# Designing a minibinder against a Phytophthora parasitica protein

The surface this binder covers combines a helix, neighbouring strands and two loops, with nonpolar side chains lying among charged and polar ones. It belongs to the DNA primase/nucleoside triphosphatase C-terminal domain-containing protein of Phytophthora parasitica, and the sequence may represent just one domain.

Target sequence: MTTASNEGIVNYVNELKESGLNGIVHTESQGQYRVERDIMYQHYQRWCETAGEVPDKRSKFCEKLSKLDKRITFKRYKESGATPYGFFFPIDFNQV

Starting binder, 82 residues: QNYYGYSEEELIRAGRRGDSISGVPILGIIHDLLRNPERADPARLLRLIDSAKEAAKKSGSKSLKRVAALWERKVEKFIAAQ

Every structure and outcome here is computed, with designs judged at the modelled interface, and nothing is measured. Each design makes one replacement in the binder and is compared with the reference, the best design so far.

## 1. V24->N

Problem: Does V24->N strengthen the binder's predicted hold on the target?

Solution: No, predicted binding gets weaker. V24, in binder helix 2, rests against target I39, Q42 and H43. With asparagine, the complex cannot be modelled reliably. A polar amide is probably a poor substitute for valine's compact, nonpolar surface beside the target's isoleucine.

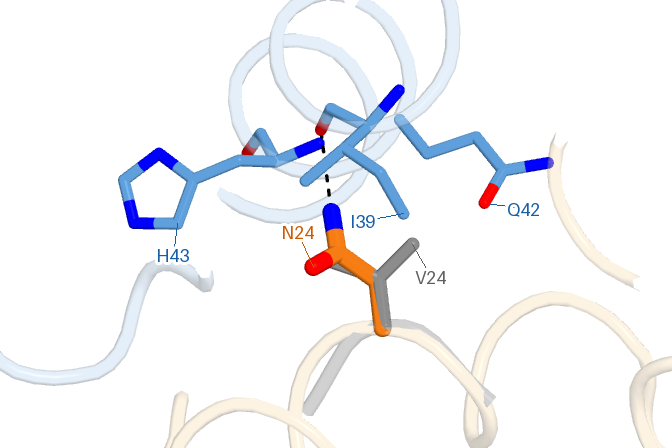
V24->N near target I39, Q42 and H43, with the old side chain gray, the new one orange and target residues blue. Each close-up shows one of several predicted models, with close polar atoms joined by dashes; the text counts only contacts that most of the models share.

## 2. H31->Y

Problem: I only have budget for variants predicted to improve binding. Does H31->Y qualify?

Solution: It doesn't; predicted binding drops sharply. H31, in binder helix 2, lies against target V25 and H26, hydrogen-bonding to both the backbone and side chain of H26. The variant's placement is uncertain. Tyrosine is longer and lacks the ring nitrogens, so it likely cannot reproduce those bonds.

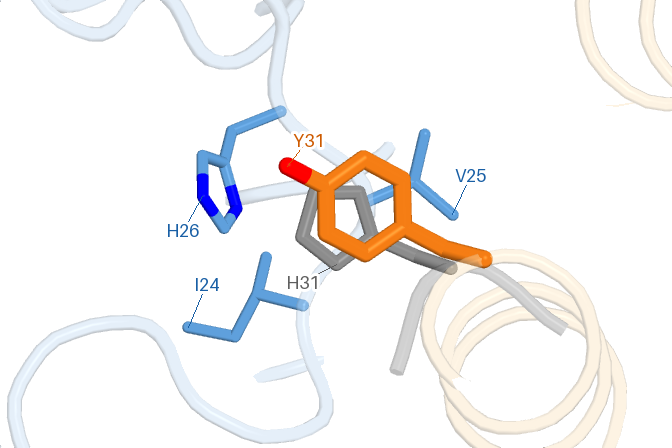
H31->Y beside target I24, V25 and H26.

## 3. Y6->F

Problem: Would swapping the reference for the Y6->F variant improve our hit?

Solution: No, it is predicted to be a lateral change. Y6, in a binder loop, leans on target R46, whereas phenylalanine, lacking the hydroxyl, keeps no consistent target contact. That contact seems to contribute little in this setting. The reference keeps tyrosine.

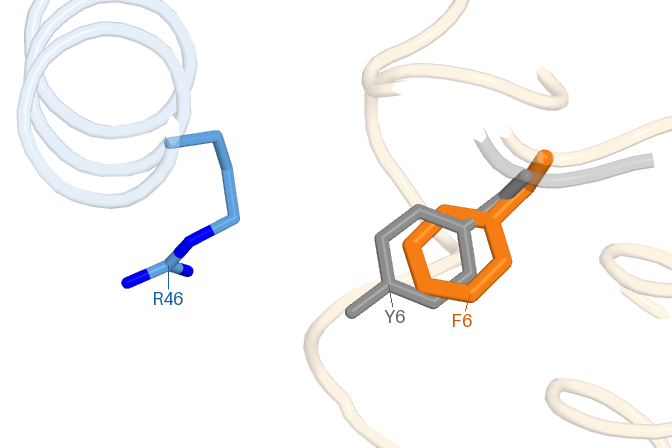
Y6->F with target R46.

## 4. V67->A

Problem: Before I order V67->A, is it expected to hurt binding?

Solution: Yes, predicted binding suffers badly. V67, in binder helix 4, sits against target V25 and I39. Alanine yields no dependable binding arrangement, plausibly because removing two methyl groups leaves a gap in this hydrophobic cluster.

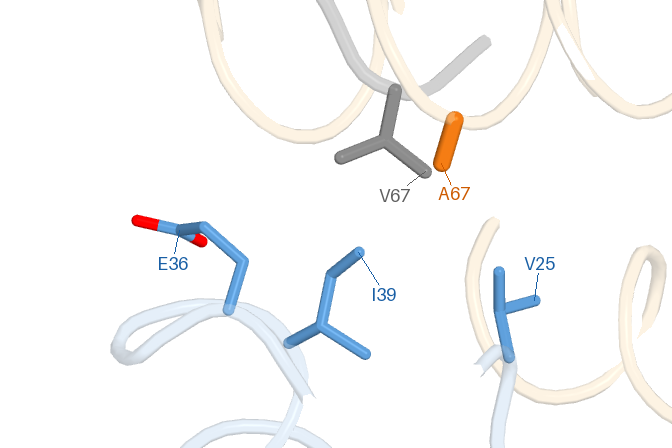
V67->A among target V25, E36 and I39.

## 5. V24->L

Problem: Does V24->L give a stronger modelled grip on the target?

Solution: No, the modelled grip is much weaker. Leucine preserves the nonpolar character that valine presents to target I39, Q42 and H43, yet the binder finds no convincing position. Since asparagine also loses ground, this site appears to need valine's short, branched shape.

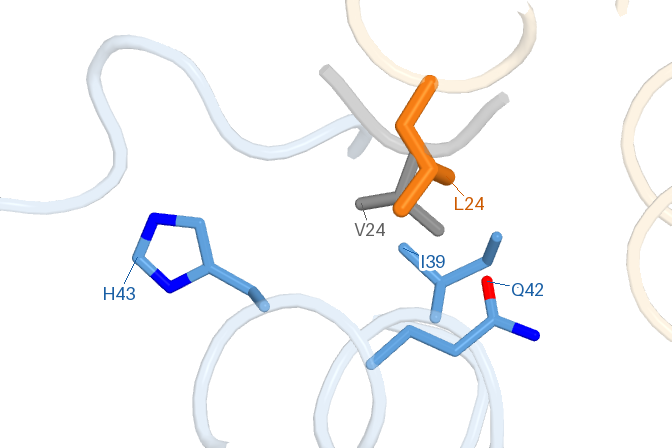
V24->L near target I39, Q42 and H43.

## 6. R66->K

Problem: My budget covers only predicted gains. Does R66->K qualify?

Solution: It doesn't; computed binding falls steeply. R66, in binder helix 4, forms salt bridges with target E36 and E79 and rests on target P84. Lysine keeps the charge but leaves the docking uncertain. Arginine's broad, flat, hydrogen-bonding end may matter more than charge alone.

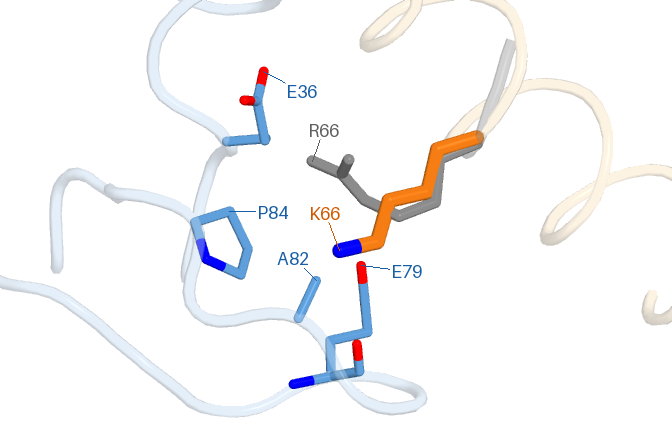
R66->K laid onto the earlier design's pose, with target E36, E79, A82 and P84.

## 7. L70->S

Problem: Would moving to the L70->S variant improve our hit?

Solution: No, it is a predicted setback. L70, in binder helix 4, only grazes target E79, and the serine variant has no well-defined placement. So faint a contact hardly explains the loss. Serine, which favors helices less than leucine, may unsettle the binder itself.

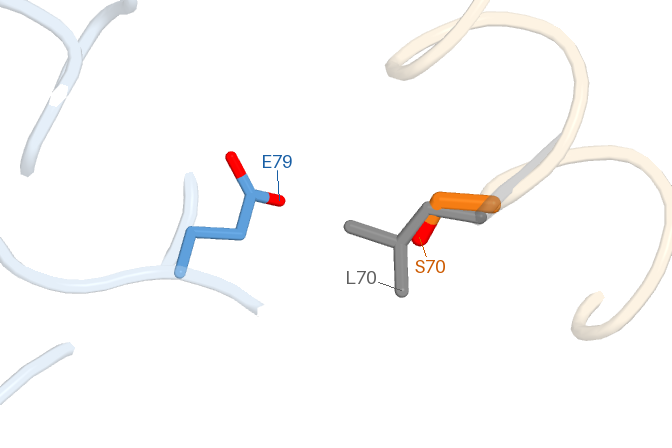
L70->S beside target E79.

## 8. L27->I

Problem: Before L27->I goes on the order sheet, is it predicted to hurt binding?

Solution: Yes, modelled binding suffers greatly. L27, in binder helix 2, presses against target V25. Isoleucine is the same size, but gives no trustworthy complex. Its branch lies closer to the backbone, which may spoil the fit or strain the helix.

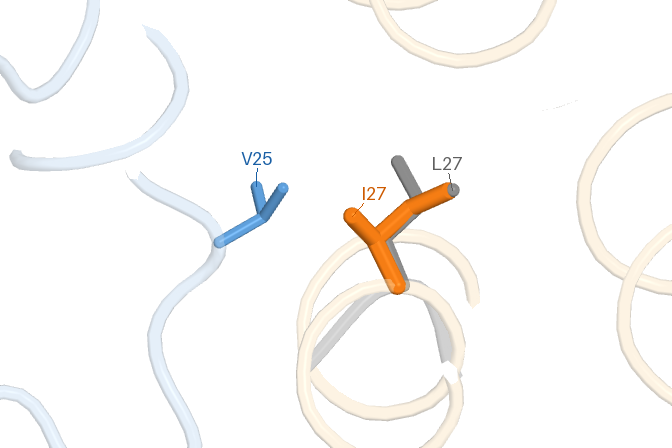
L27->I laid onto the earlier design's pose, with target V25.

## 9. V67->Q

Problem: Does V67->Q strengthen predicted binding?

Solution: No, predicted binding weakens, though less than with alanine. Glutamine puts a longer, polar side chain where valine meets target V25 and I39, and the binding geometry becomes unclear. Together, the two replacements suggest that this position needs both bulk and nonpolar character.

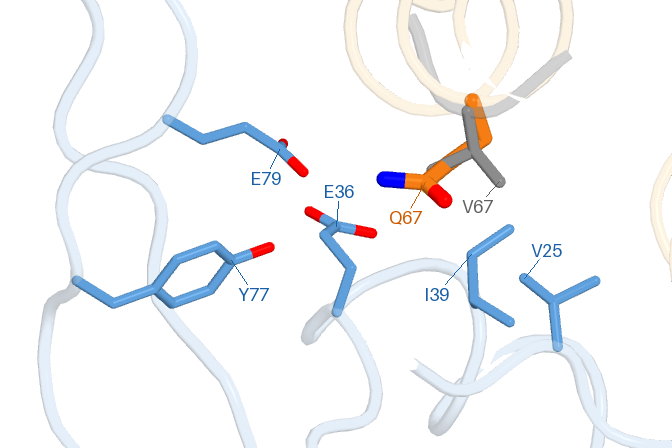
V67->Q among target V25, E36, I39, Y77 and E79.

## 10. R66->Y

Problem: I can pay only for predicted improvements. Does R66->Y qualify?

Solution: It doesn't; predicted binding is flat. Arginine's salt bridges and its contact with target P84 disappear. Tyrosine instead lies against target E79 and hydrogen-bonds to its backbone and side chain, while the backbone of binder I21 gains a hydrogen bond to target R46. These gains seem to offset the losses, so positive charge is apparently dispensable here. The reference keeps arginine.

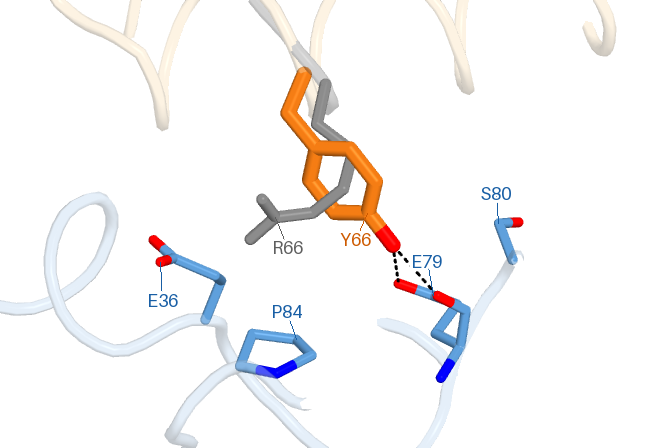
R66->Y with target E36, E79, S80 and P84.

## 11. L27->M

Problem: Would trading the reference for the L27->M variant improve our hit?

Solution: No, it is a major predicted setback. Methionine is hydrophobic, but the model cannot settle on how this variant binds. A flexible, unbranched chain probably covers target V25 less snugly than leucine's forked tip.

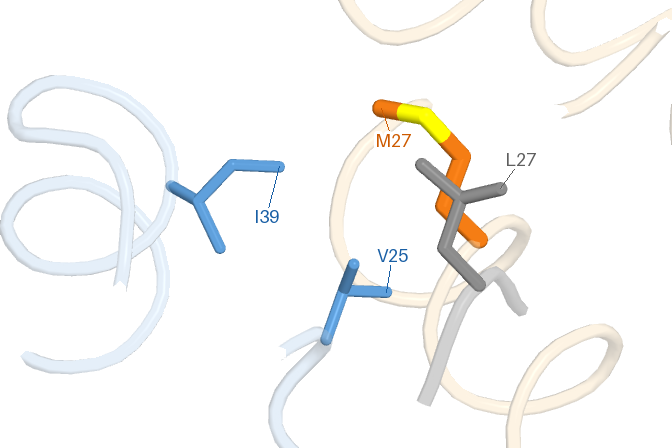
L27->M near target V25 and I39.

## 12. L64->F

Problem: Before I order L64->F, is binding expected to suffer?

Solution: Yes, a large loss is predicted. L64, in binder helix 4, just brushes target I39 and Q42, and phenylalanine leaves the complex poorly determined. Those light contacts explain little, though a rigid ring might crowd the interface or the binder's core.

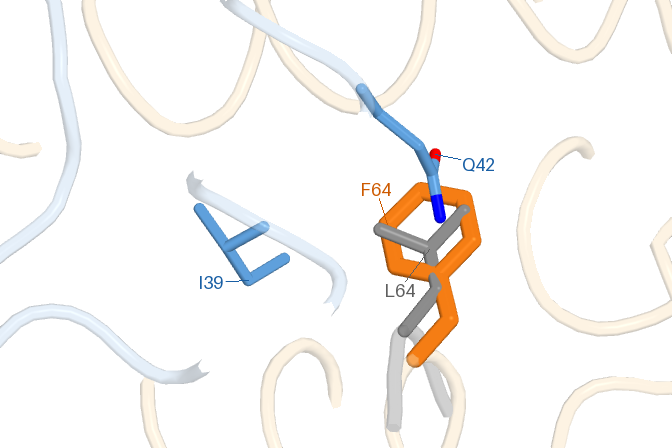
L64->F laid onto the earlier design's pose, with target I39 and Q42.

## 13. L27->G

Problem: Does L27->G tighten the binder's computed hold?

Solution: No, the computed hold is far weaker, and no reliable arrangement emerges. Glycine removes the side chain that meets target V25 and makes the backbone more flexible. Both packing and helix stability may suffer.

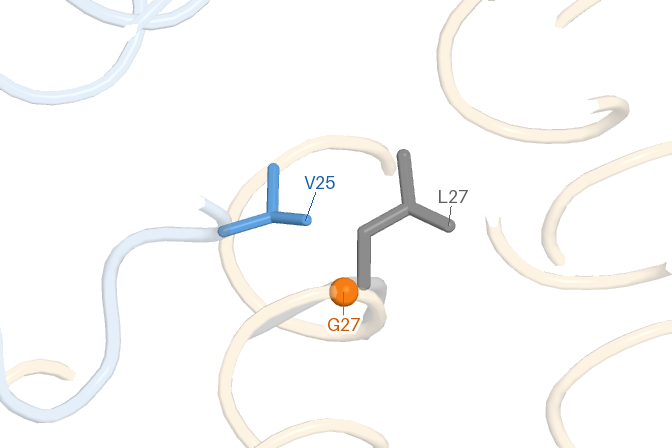
L27->G laid onto the earlier design's pose, with target V25.

## 14. S61->D

Problem: I only have budget for variants with better predicted binding. Does S61->D qualify?

Solution: It qualifies; predicted binding goes up. S61, in a binder loop, scarcely reaches target Q42, whereas aspartate hydrogen-bonds to it. The carboxylate is a good acceptor for glutamine's amide, which likely accounts for the gain, even though binder Y6 loses contact with target R46. This design becomes the reference.

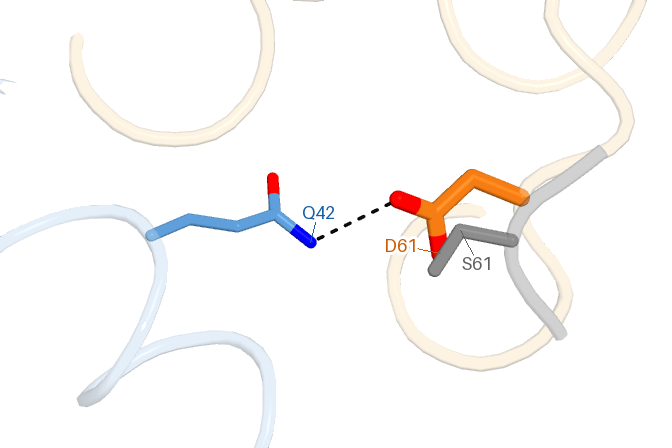
S61->D beside target Q42.

## 15. R66->S

Problem: Would swapping the reference for the R66->S variant improve our hit?

Solution: No, the prediction is a severe setback, with the binder's position unresolved. Serine is probably too short to replace arginine's contacts with target E36, E79 and P84. Of the replacements here, only tyrosine holds level, suggesting a need for reach combined with a flat, hydrogen-bonding group.

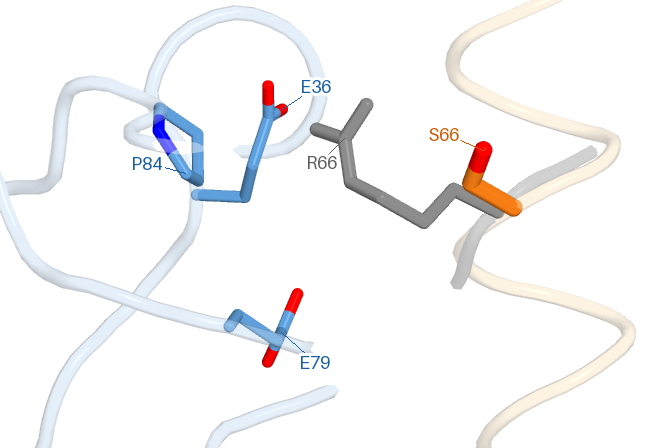
R66->S laid onto the earlier design's pose, with target E36, E79 and P84.

## 16. L27->F

Problem: Before I add L27->F to the order, is it predicted to hurt binding?

Solution: Yes, predicted binding suffers heavily. An aromatic ring in place of the leucine against target V25 gives no credible docking. Isoleucine, methionine and glycine also fare badly, so the site seems to select for leucine's particular shape.

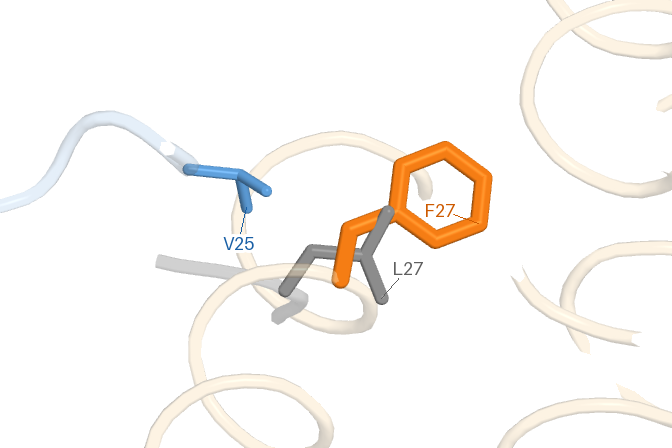
L27->F next to target V25.

## 17. L64->F

Problem: With D61 in the reference, does L64->F strengthen predicted binding?

Solution: No, predicted binding is again much weaker. Binder L64 now skims only target I39, and phenylalanine once more leaves the placement in doubt. The same result in both backgrounds is consistent with too little room for the ring.

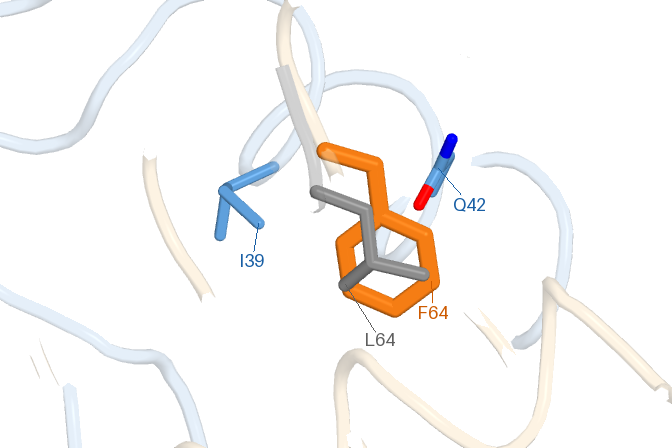
L64->F near target I39 and Q42.

## 18. P25->D

Problem: My budget is reserved for predicted gains. Does P25->D qualify?

Solution: It qualifies; predicted binding rises greatly. P25, in binder helix 2, has no stable target contact, while aspartate lies against target R46 and forms a salt bridge with it. Binder Y6 also regains its packing on that arginine and hydrogen-bonds to target R46 and E49. The charge pairing probably anchors this edge of the interface, and removing proline may also ease the helix. This design becomes the reference.

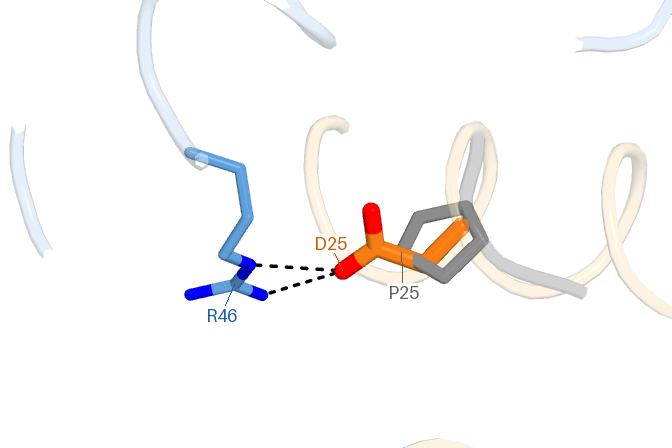
P25->D with target R46.

## What the predictions favor

The best design carries S61->D + P25->D. Its predicted binding is far better than that of the starting binder, and its interface is modelled with confidence.

Final binder: QNYYGYSEEELIRAGRRGDSISGVDILGIIHDLLRNPERADPARLLRLIDSAKEAAKKSGDKSLKRVAALWERKVEKFIAAQ

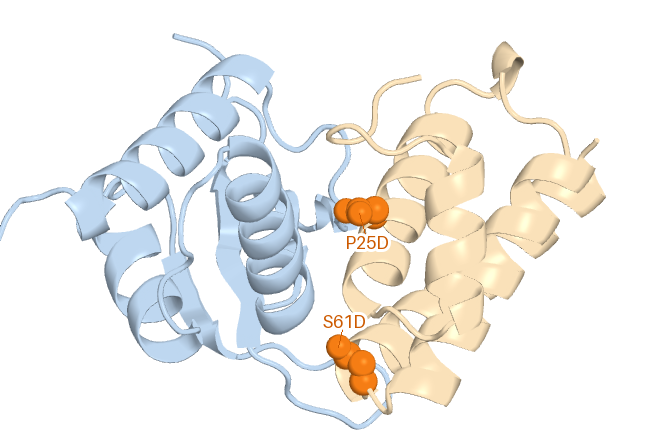
The whole final complex, with the target pale blue, the binder pale orange and side chains that differ from the start as orange spheres.

The predictions favor a closely fitted hydrophobic centre: binder L27 against target V25, binder V24 against target I39, and binder V67 touching both. Beside it, binder H31 supplies hydrogen bonds to target H26. Binder position 66 suits a long side chain with a flat, hydrogen-bonding end that reaches target E79, with arginine and tyrosine faring about equally.

The predicted gains come from aspartates at binder positions that previously made little or no contact: D61 facing target Q42, and D25 facing target R46. In the final model, binder Y4, Y6, D19, I21 and S22 also gather around that arginine. Y6 now hydrogen-bonds to the target, so its earlier tolerance of phenylalanine may no longer hold.

The predictions argue against resizing, reshaping or adding polarity to the hydrophobic centre, and against tyrosine at binder position 31 or lysine or serine at 66. They also favor keeping binder L64 and L70, where replacements are costly despite only light target contact at the start.